Student: The target is a protein containing an NADPH-dependent FMN reductase-like domain.

Its sequence is: MRKILGIMGSPRKNGNTHTLISKVFEGAIQQGAETEMVLLSYMNINECDGCHVCWKGEKCNKNDDMNLIYPKIIDSDIVIFGTPVYWYAPTGLMKLLIDRLVFFNSSKNRAKIKGKKGVLVVPFEEEGIDTAELTVKMFEKSLNYLEMPLIEVLLVPGVTKRGEVSERKDIMEKCYNLGKALVN

The starting minibinder is: MTLEERLARAYERARGSRRIRAFFDRAFVGLIVIPPSRFSDEEKRELLEALEAGDDERFFELFKEFFDAF

Folding the sequences together gives this model.
Amino acid sequence: MRKILGIMGSPRKNGNTHTLISKVFEGAIQQGAETEMVLLSYMNINECDGCHVCWKGEKCNKNDDMNLIYPKIIDSDIVIFGTPVYWYAPTGLMKLLIDRLVFFNSSKNRAKIKGKKGVLVVPFEEEGIDTAELTVKMFEKSLNYLEMPLIEVLLVPGVTKRGEVSERKDIMEKCYNLGKALVN
Amino acid sequence: MTLEERLARAYERARGSRRIRAFFDRAFVGLIVIPPSRFSDEEKRELLEALEAGDDERFFELFKEFFDAF
């Protein structure tokens, strides 16, 4: 059974990021997948301080909600990262998570995630696709380094209002079909 | 054990429940991960009581009520 984890970096419940990932999940569930959503805005995630304790052992010294997230990543086959574009980059919430993935740099922890697939979903306000270029590149390099290849990128320009993407029939169909394809 | 720790353990056992998963799939398109600390002490007690009683429908209805209020 395929397990898909969504990590939502947007601060807004029921916003465009949430709506896009949920539609991808609908397609995946239709094909028999199990899905889970992590809403980073409800998590207590401290910034990484570079102590490298996780490189010498199996755990991070910070006792926060990353303790919930690490097992979810390890247990999934596919991780969908969802973030709007904030100043040409992912949200601060998403960046906090990404910095904590240094946990997977030791050979023992890397072995737990090597070969999982990454998917990126990025709604944003501006019409130009180039607004998301740096965000996409950052994820591509980061996930490639982690040996979690980024296999799909969904950019959704020109959306502003909460939940607006649900009115975009072509985008909703694209998300649903992506979800089906991720399981097959 | 703290109330948070008790709820976390009870929730992990319940997540394997096909009934609970079916409720979540219909309402939220899959499971939603919420840290126990995000719930108030009263909310934690109500969720825990439902889980310990094996009342999956009541657990889900309480979860949805509390999550919708966030």

Where does it sit?

Tutor: Along the target strand from Glu34 to Leu39, the neighbouring helices, and loops carrying Lys13, Tyr42 and Met43. A binder loop pairs its backbone with that strand. All structures and binding effects here are model predictions, not experimental findings. Each step changes the binder and is compared with the reference, the best design so far.

Student: Assume we change arginine 15 to glutamate, arginine 21 to glutamine and isoleucine 34 to histidine. Is binding predicted to drop?

Tutor: Yes, sharply, and no reliable pose emerges. The arginines formed salt bridges with the target's Glu36 and Glu34, and the isoleucine lay against its Tyr42. Losing positive charge beside an acidic strand is a plausible cause. The starting design remains the reference.

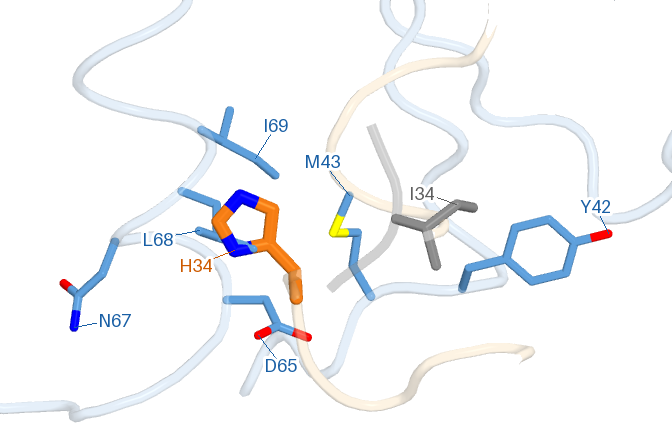
Isoleucine 34 to histidine, overlaid on the reference pose near target Tyr42 and Met43, with the old side chain gray, the new orange and target residues blue. Dashes in these pictures mark polar contacts in a single prediction; the description keeps to bonds found in a majority of the models.

Student: What do valine 29 to serine, leucine 31 to isoleucine and phenylalanine 70 to leucine do to affinity?

Tutor: They raise predicted affinity greatly, making this the reference. Position 29 trades packing on target Phe25 and Glu26 for packing and a hydrogen bond at target Ser22, which suits a small hydroxyl side chain. Ile31 preserves the strand pairing. Leu70 still touches target Tyr42 and adds a backbone hydrogen bond to Lys13, while binder Arg21 gains a bridge to target Glu36. The credit can't be divided.

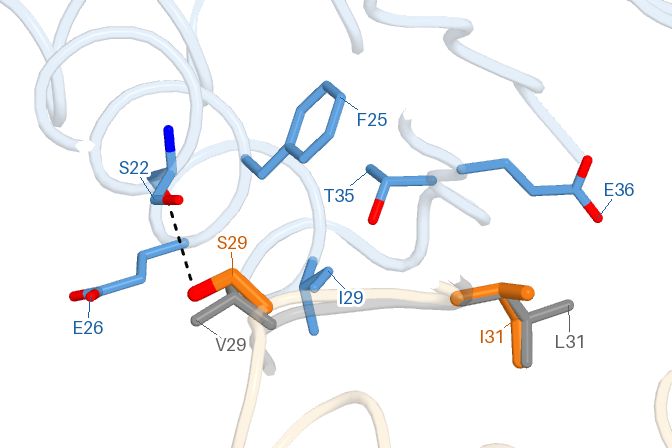
Valine 29 to serine and leucine 31 to isoleucine, with target Ser22, Phe25, Glu26, Thr35 and Glu36.

Student: In the model, do serine 29 to glycine, isoleucine 31 to glycine and proline 35 to serine tighten or loosen the complex?

Tutor: They loosen the modelled complex, so the reference stays. The glycines keep their backbone bonds but lose contact with target Ser22 and Glu36. Ser35 hydrogen-bonds to target Tyr42 and Asp65, where proline packed against both, plus Met43 and Leu68. Despite new contacts at target Leu39, the loop may be too flexible.

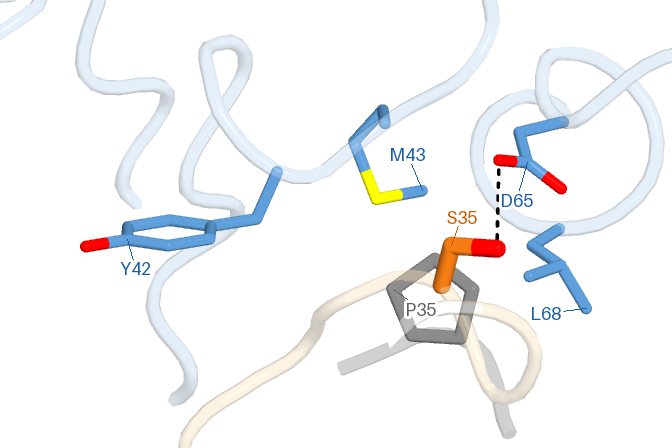
Proline 35 to serine, with target Tyr42, Met43, Asp65 and Leu68.

Student: Suppose we change aspartate 25 to glycine. Is binding expected to fall?

Tutor: Yes, it's predicted to fall steeply, and we keep the aspartate. Its packing on target Ile29 disappears, as does binder Arg21's bridge to target Glu36. Glycine has no side chain to pack and may also unsettle the binder's second helix.

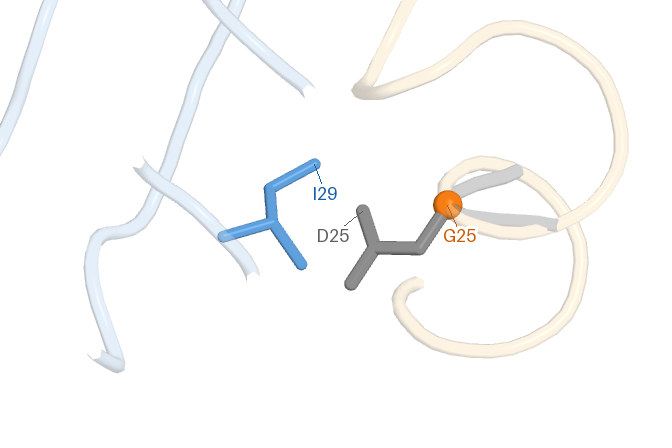
Aspartate 25 to glycine, beside target Ile29.

Student: How do arginine 15 to asparagine, isoleucine 31 to alanine and isoleucine 32 to alanine affect affinity?

Tutor: They greatly reduce predicted affinity, leaving no trustworthy pose, and are dropped. Arg15 and Ile31 both engaged target Glu36, while Ile32 grazed target Met37 and Leu39. Asparagine lacks the charge, and alanine favours strands less than isoleucine; either could matter.

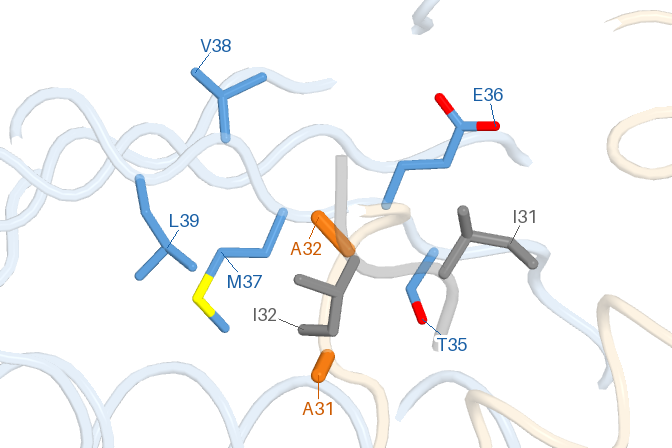
Isoleucines 31 and 32 to alanine, overlaid on the reference pose along target Thr35 to Leu39.

Student: Does arginine 38 to glutamine tighten or loosen the modelled complex?

Tutor: It tightens it in the model and gives us a new reference. Glutamine still packs on target Tyr42, and also hydrogen-bonds to that residue's backbone. The neutral amide seems a better fit here than a long, charged side chain.

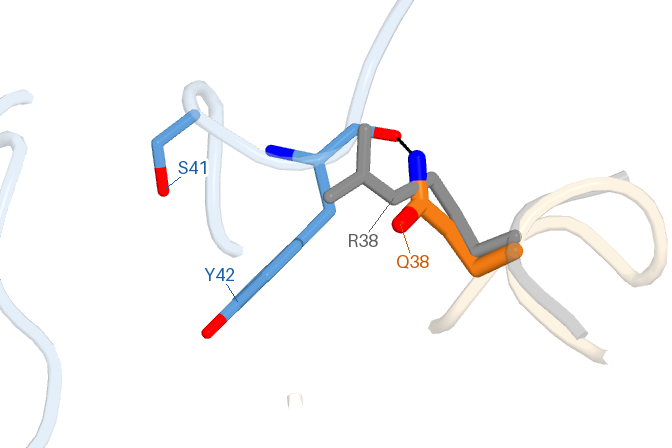
Arginine 38 to glutamine, with target Ser41 and Tyr42.

Student: Assume arginine 18 to proline, aspartate 25 to asparagine and phenylalanine 28 to tyrosine. Is binding predicted to drop?

Tutor: No, it's predicted to rise, and all three join the reference. Position 18 still has no lasting target contact, 25 still packs on target Ile29, and 28 still brushes target Ser22. The contacts don't explain the gain.

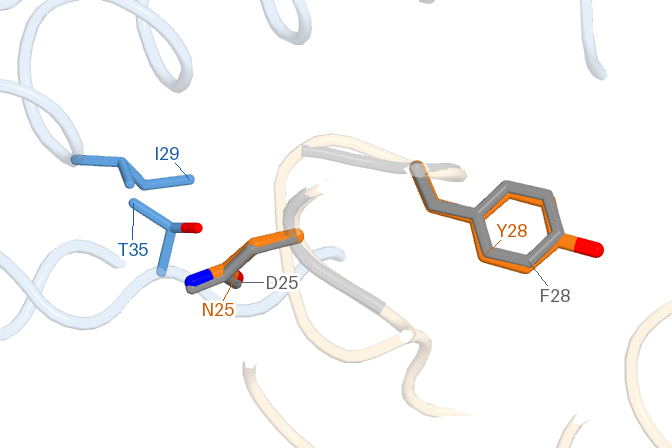
Aspartate 25 to asparagine and phenylalanine 28 to tyrosine, near target Ile29 and Thr35.

Student: What happens to affinity with glutamate 12 to isoleucine, arginine 21 to asparagine and glutamine 38 to leucine?

Tutor: Predicted affinity plunges, with no dependable pose, so the reference holds. Glu12 paired with target Lys72, Arg21 with target Glu34 and Glu36, and Gln38 with the target's Tyr42 backbone. The replacements can't form salt bridges, and leucine's side chain can't hydrogen-bond.

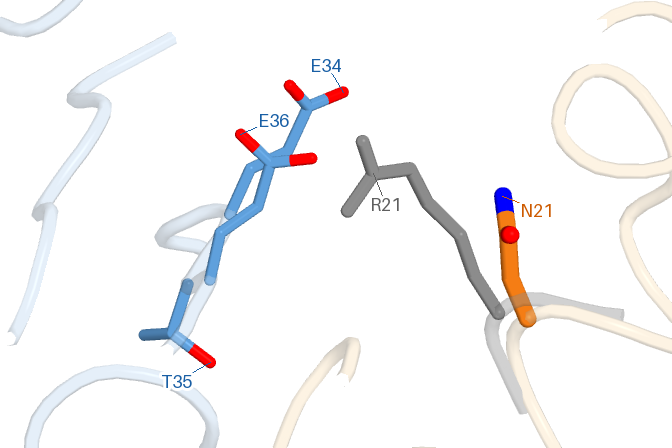
Arginine 21 to asparagine, with target Glu34, Thr35 and Glu36.

Student: Do glutamate 12 to methionine, arginine 21 to histidine and proline 35 to leucine tighten or loosen the computed complex?

Tutor: They loosen it severely in the prediction, which settles on no pose, and none is kept. The same charged pair is removed, along with the proline nestled against target Tyr42 and Met43. Histidine, shorter and mostly neutral, probably can't stand in for arginine.

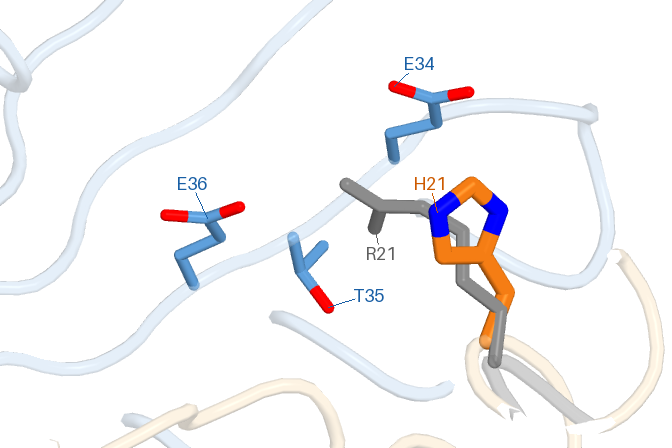
Arginine 21 to histidine, overlaid on the reference pose by target Glu34, Thr35 and Glu36.

Student: Suppose arginine 15 to tyrosine, isoleucine 32 to tyrosine and aspartate 68 to glutamate. Does predicted binding weaken?

Tutor: Yes, considerably, so the reference stands. Tyr32 gains a hydrogen bond to target His18 and packs there and on Met37 and Leu39. But Tyr15 makes no salt bridge to target Glu36, position 68 loses its backbone bond to target Lys13, and binder Glu12 releases target Lys72. The losses apparently outweigh the new packing.

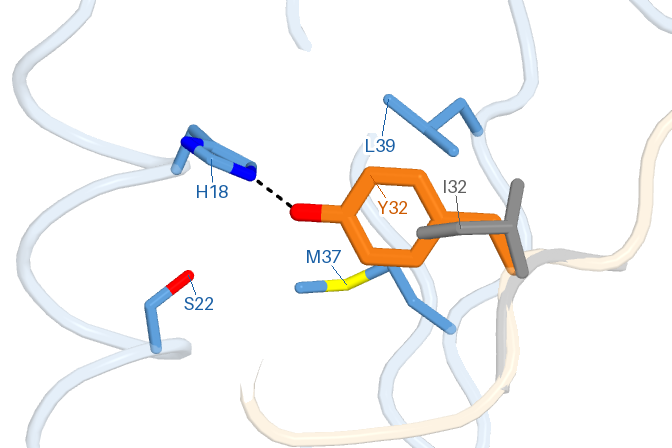
Isoleucine 32 to tyrosine, with target His18, Ser22, Met37 and Leu39.

Student: What does leucine 70 to glycine do to affinity?

Tutor: It cuts predicted affinity sharply, so leucine stays. Leucine packed on target Tyr42 and bonded through its backbone to Lys13; glycine hardly reaches either. A hydrophobic side chain probably holds the binder's tail in place.

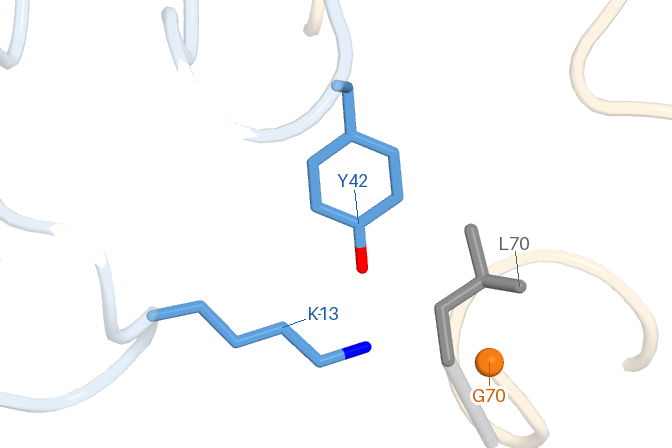
Leucine 70 to glycine, with target Lys13 and Tyr42.

Student: In the model, does alanine 8 to leucine tighten or loosen the complex?

Tutor: Neither; modelled binding is about the same, and the reference is unchanged. Leucine reaches target Leu68, which alanine didn't, but that hydrophobic contact alone brings no clear benefit.

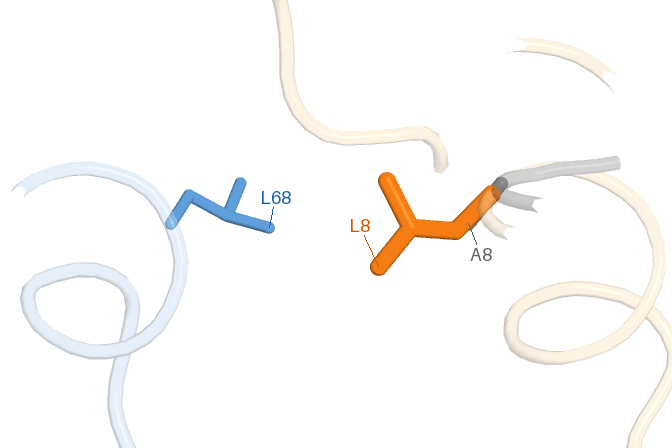
Alanine 8 to leucine, beside target Leu68.

Student: Assume isoleucine 31 to arginine, isoleucine 32 to valine and phenylalanine 67 to isoleucine. Is binding predicted to drop?

Tutor: Yes, heavily, and they're discarded. Arg31 keeps the strand pairing and bridges to target Glu36, but binder Arg15 and Arg21 lose their bridges to it, suggesting competition. Val32 makes only glancing contact, as before. Ile67 gives up phenylalanine's packing on target Lys13 and Leu39, and the backbone bond to Lys13.

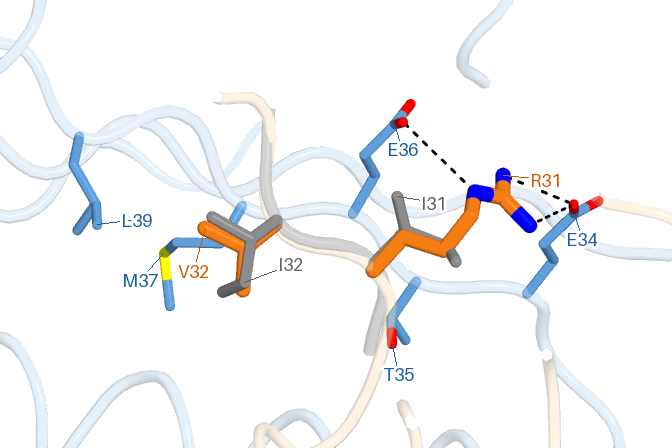
Isoleucine 31 to arginine and isoleucine 32 to valine, along target Glu34 to Met37 and Leu39.

Student: How does affinity respond to arginine 21 to lysine, serine 29 to isoleucine and leucine 70 to tryptophan?

Tutor: Predicted affinity collapses, with no credible pose, so we keep the reference. Lysine retains the charge but may not span target Glu34 and Glu36. Isoleucine lacks the hydroxyl for target Ser22, and tryptophan may crowd target Tyr42. Any could be responsible.

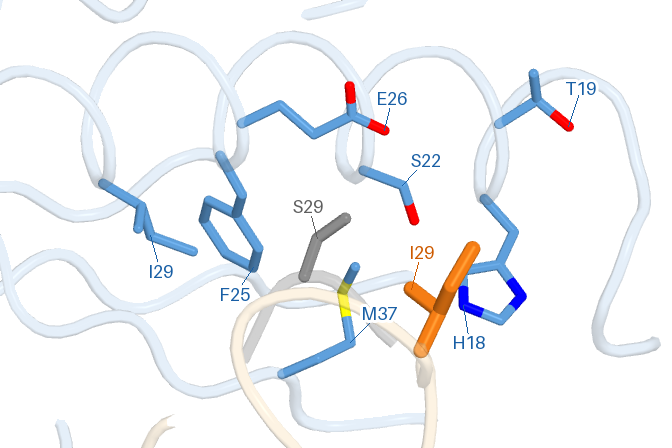
Serine 29 to isoleucine, overlaid on the reference pose near target Ser22, Phe25 and Glu26.

Student: Does phenylalanine 66 to tyrosine tighten or loosen the modelled complex?

Tutor: Neither; predicted binding stays roughly level, and the change isn't adopted. Neither ring has a steady target contact. Neighbouring binder Phe67 loses its backbone bond to target Lys13, at no evident cost.

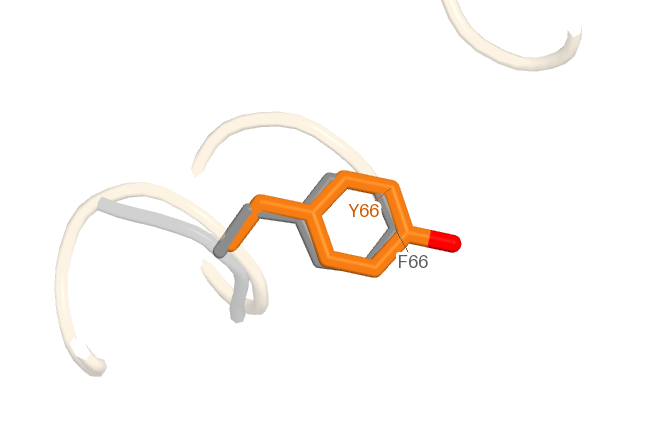
Phenylalanine 66 to tyrosine, with no target residue close enough to draw.

Student: Suppose arginine 21 to glutamate, proline 35 to isoleucine and leucine 70 to valine. Is binding expected to fall?

Tutor: Yes, the predicted fall is large, with no convincing pose, and the reference remains. Glutamate would face the target's Glu34 and Glu36 with like charge. The other changes alter residues that packed on target Tyr42, so repulsion may be only part of it.

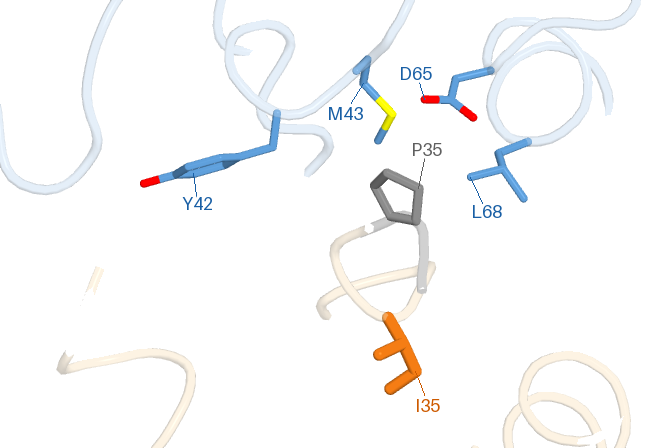
Proline 35 to isoleucine, overlaid on the reference pose by target Tyr42, Met43, Asp65 and Leu68.

Student: What do alanine 8 to leucine, tyrosine 11 to methionine and phenylalanine 59 to tyrosine do to affinity?

Tutor: They raise predicted affinity and are carried forward. Leu8 touches target Leu68 as binder Pro35 leaves it. Binder Val33 gains target Met43, while binder Phe67 loses target Leu39 and its bond to Lys13. Positions 11 and 59 have no lasting target contact before or after. Leu8 alone made little difference, so they probably contribute indirectly, but the contacts don't show how.

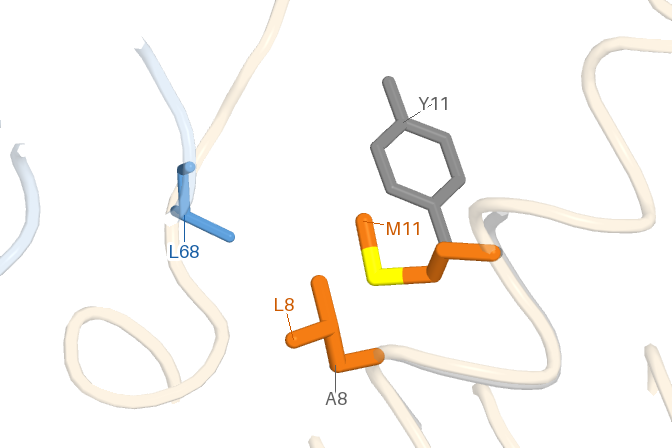
Alanine 8 to leucine and tyrosine 11 to methionine, with target Leu68.

Student: Which design is best overall?

Tutor: That one, predicted to bind far better than the start, with a confidently modelled interface.

Its sequence is: MTLEERLLRAMERARGSPRIRAFFNRAYSGIIVIPPSQFSDEEKRELLEALEAGDDERYFELFKEFFDAL

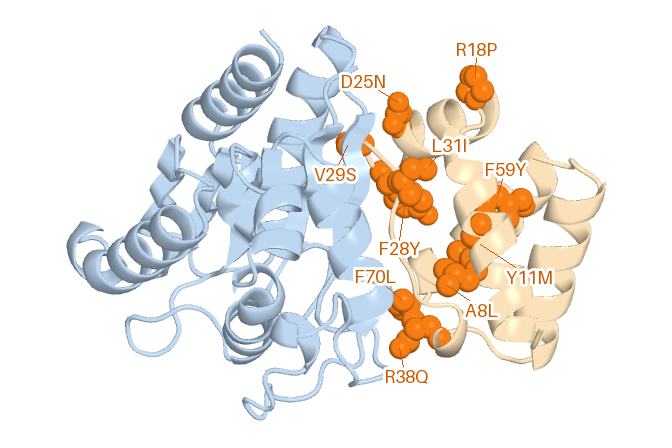
The final complex, with the target pale blue, the binder pale orange and side chains that differ from the start as orange spheres.

Student: So what does this target want from a binder?

Tutor: The predictions favour a loop whose Ile31 and Val33 pair with the target backbone at Thr35 and Met37, with small, polar Ser29 beside target Ser22. Around target Tyr42 they favour packing from binder Ile34, Pro35 and Leu70, and a hydrogen-bonding amide at 38. Binder Phe67 rests on target Lys13, and Asn25 on target Ile29.

They also favour complementary charges: binder Arg15 and Arg21 facing the target's acidic strand, and binder Glu12 facing target Lys72. Every design replacing one of these fared far worse in the model, though always alongside other changes.

The clearest things to avoid are glycines at binder positions 25 and 70. Less certainly, the predictions disfavour replacing binder Pro35, stripping side chains from the pairing loop, or crowding target Glu36 with another arginine.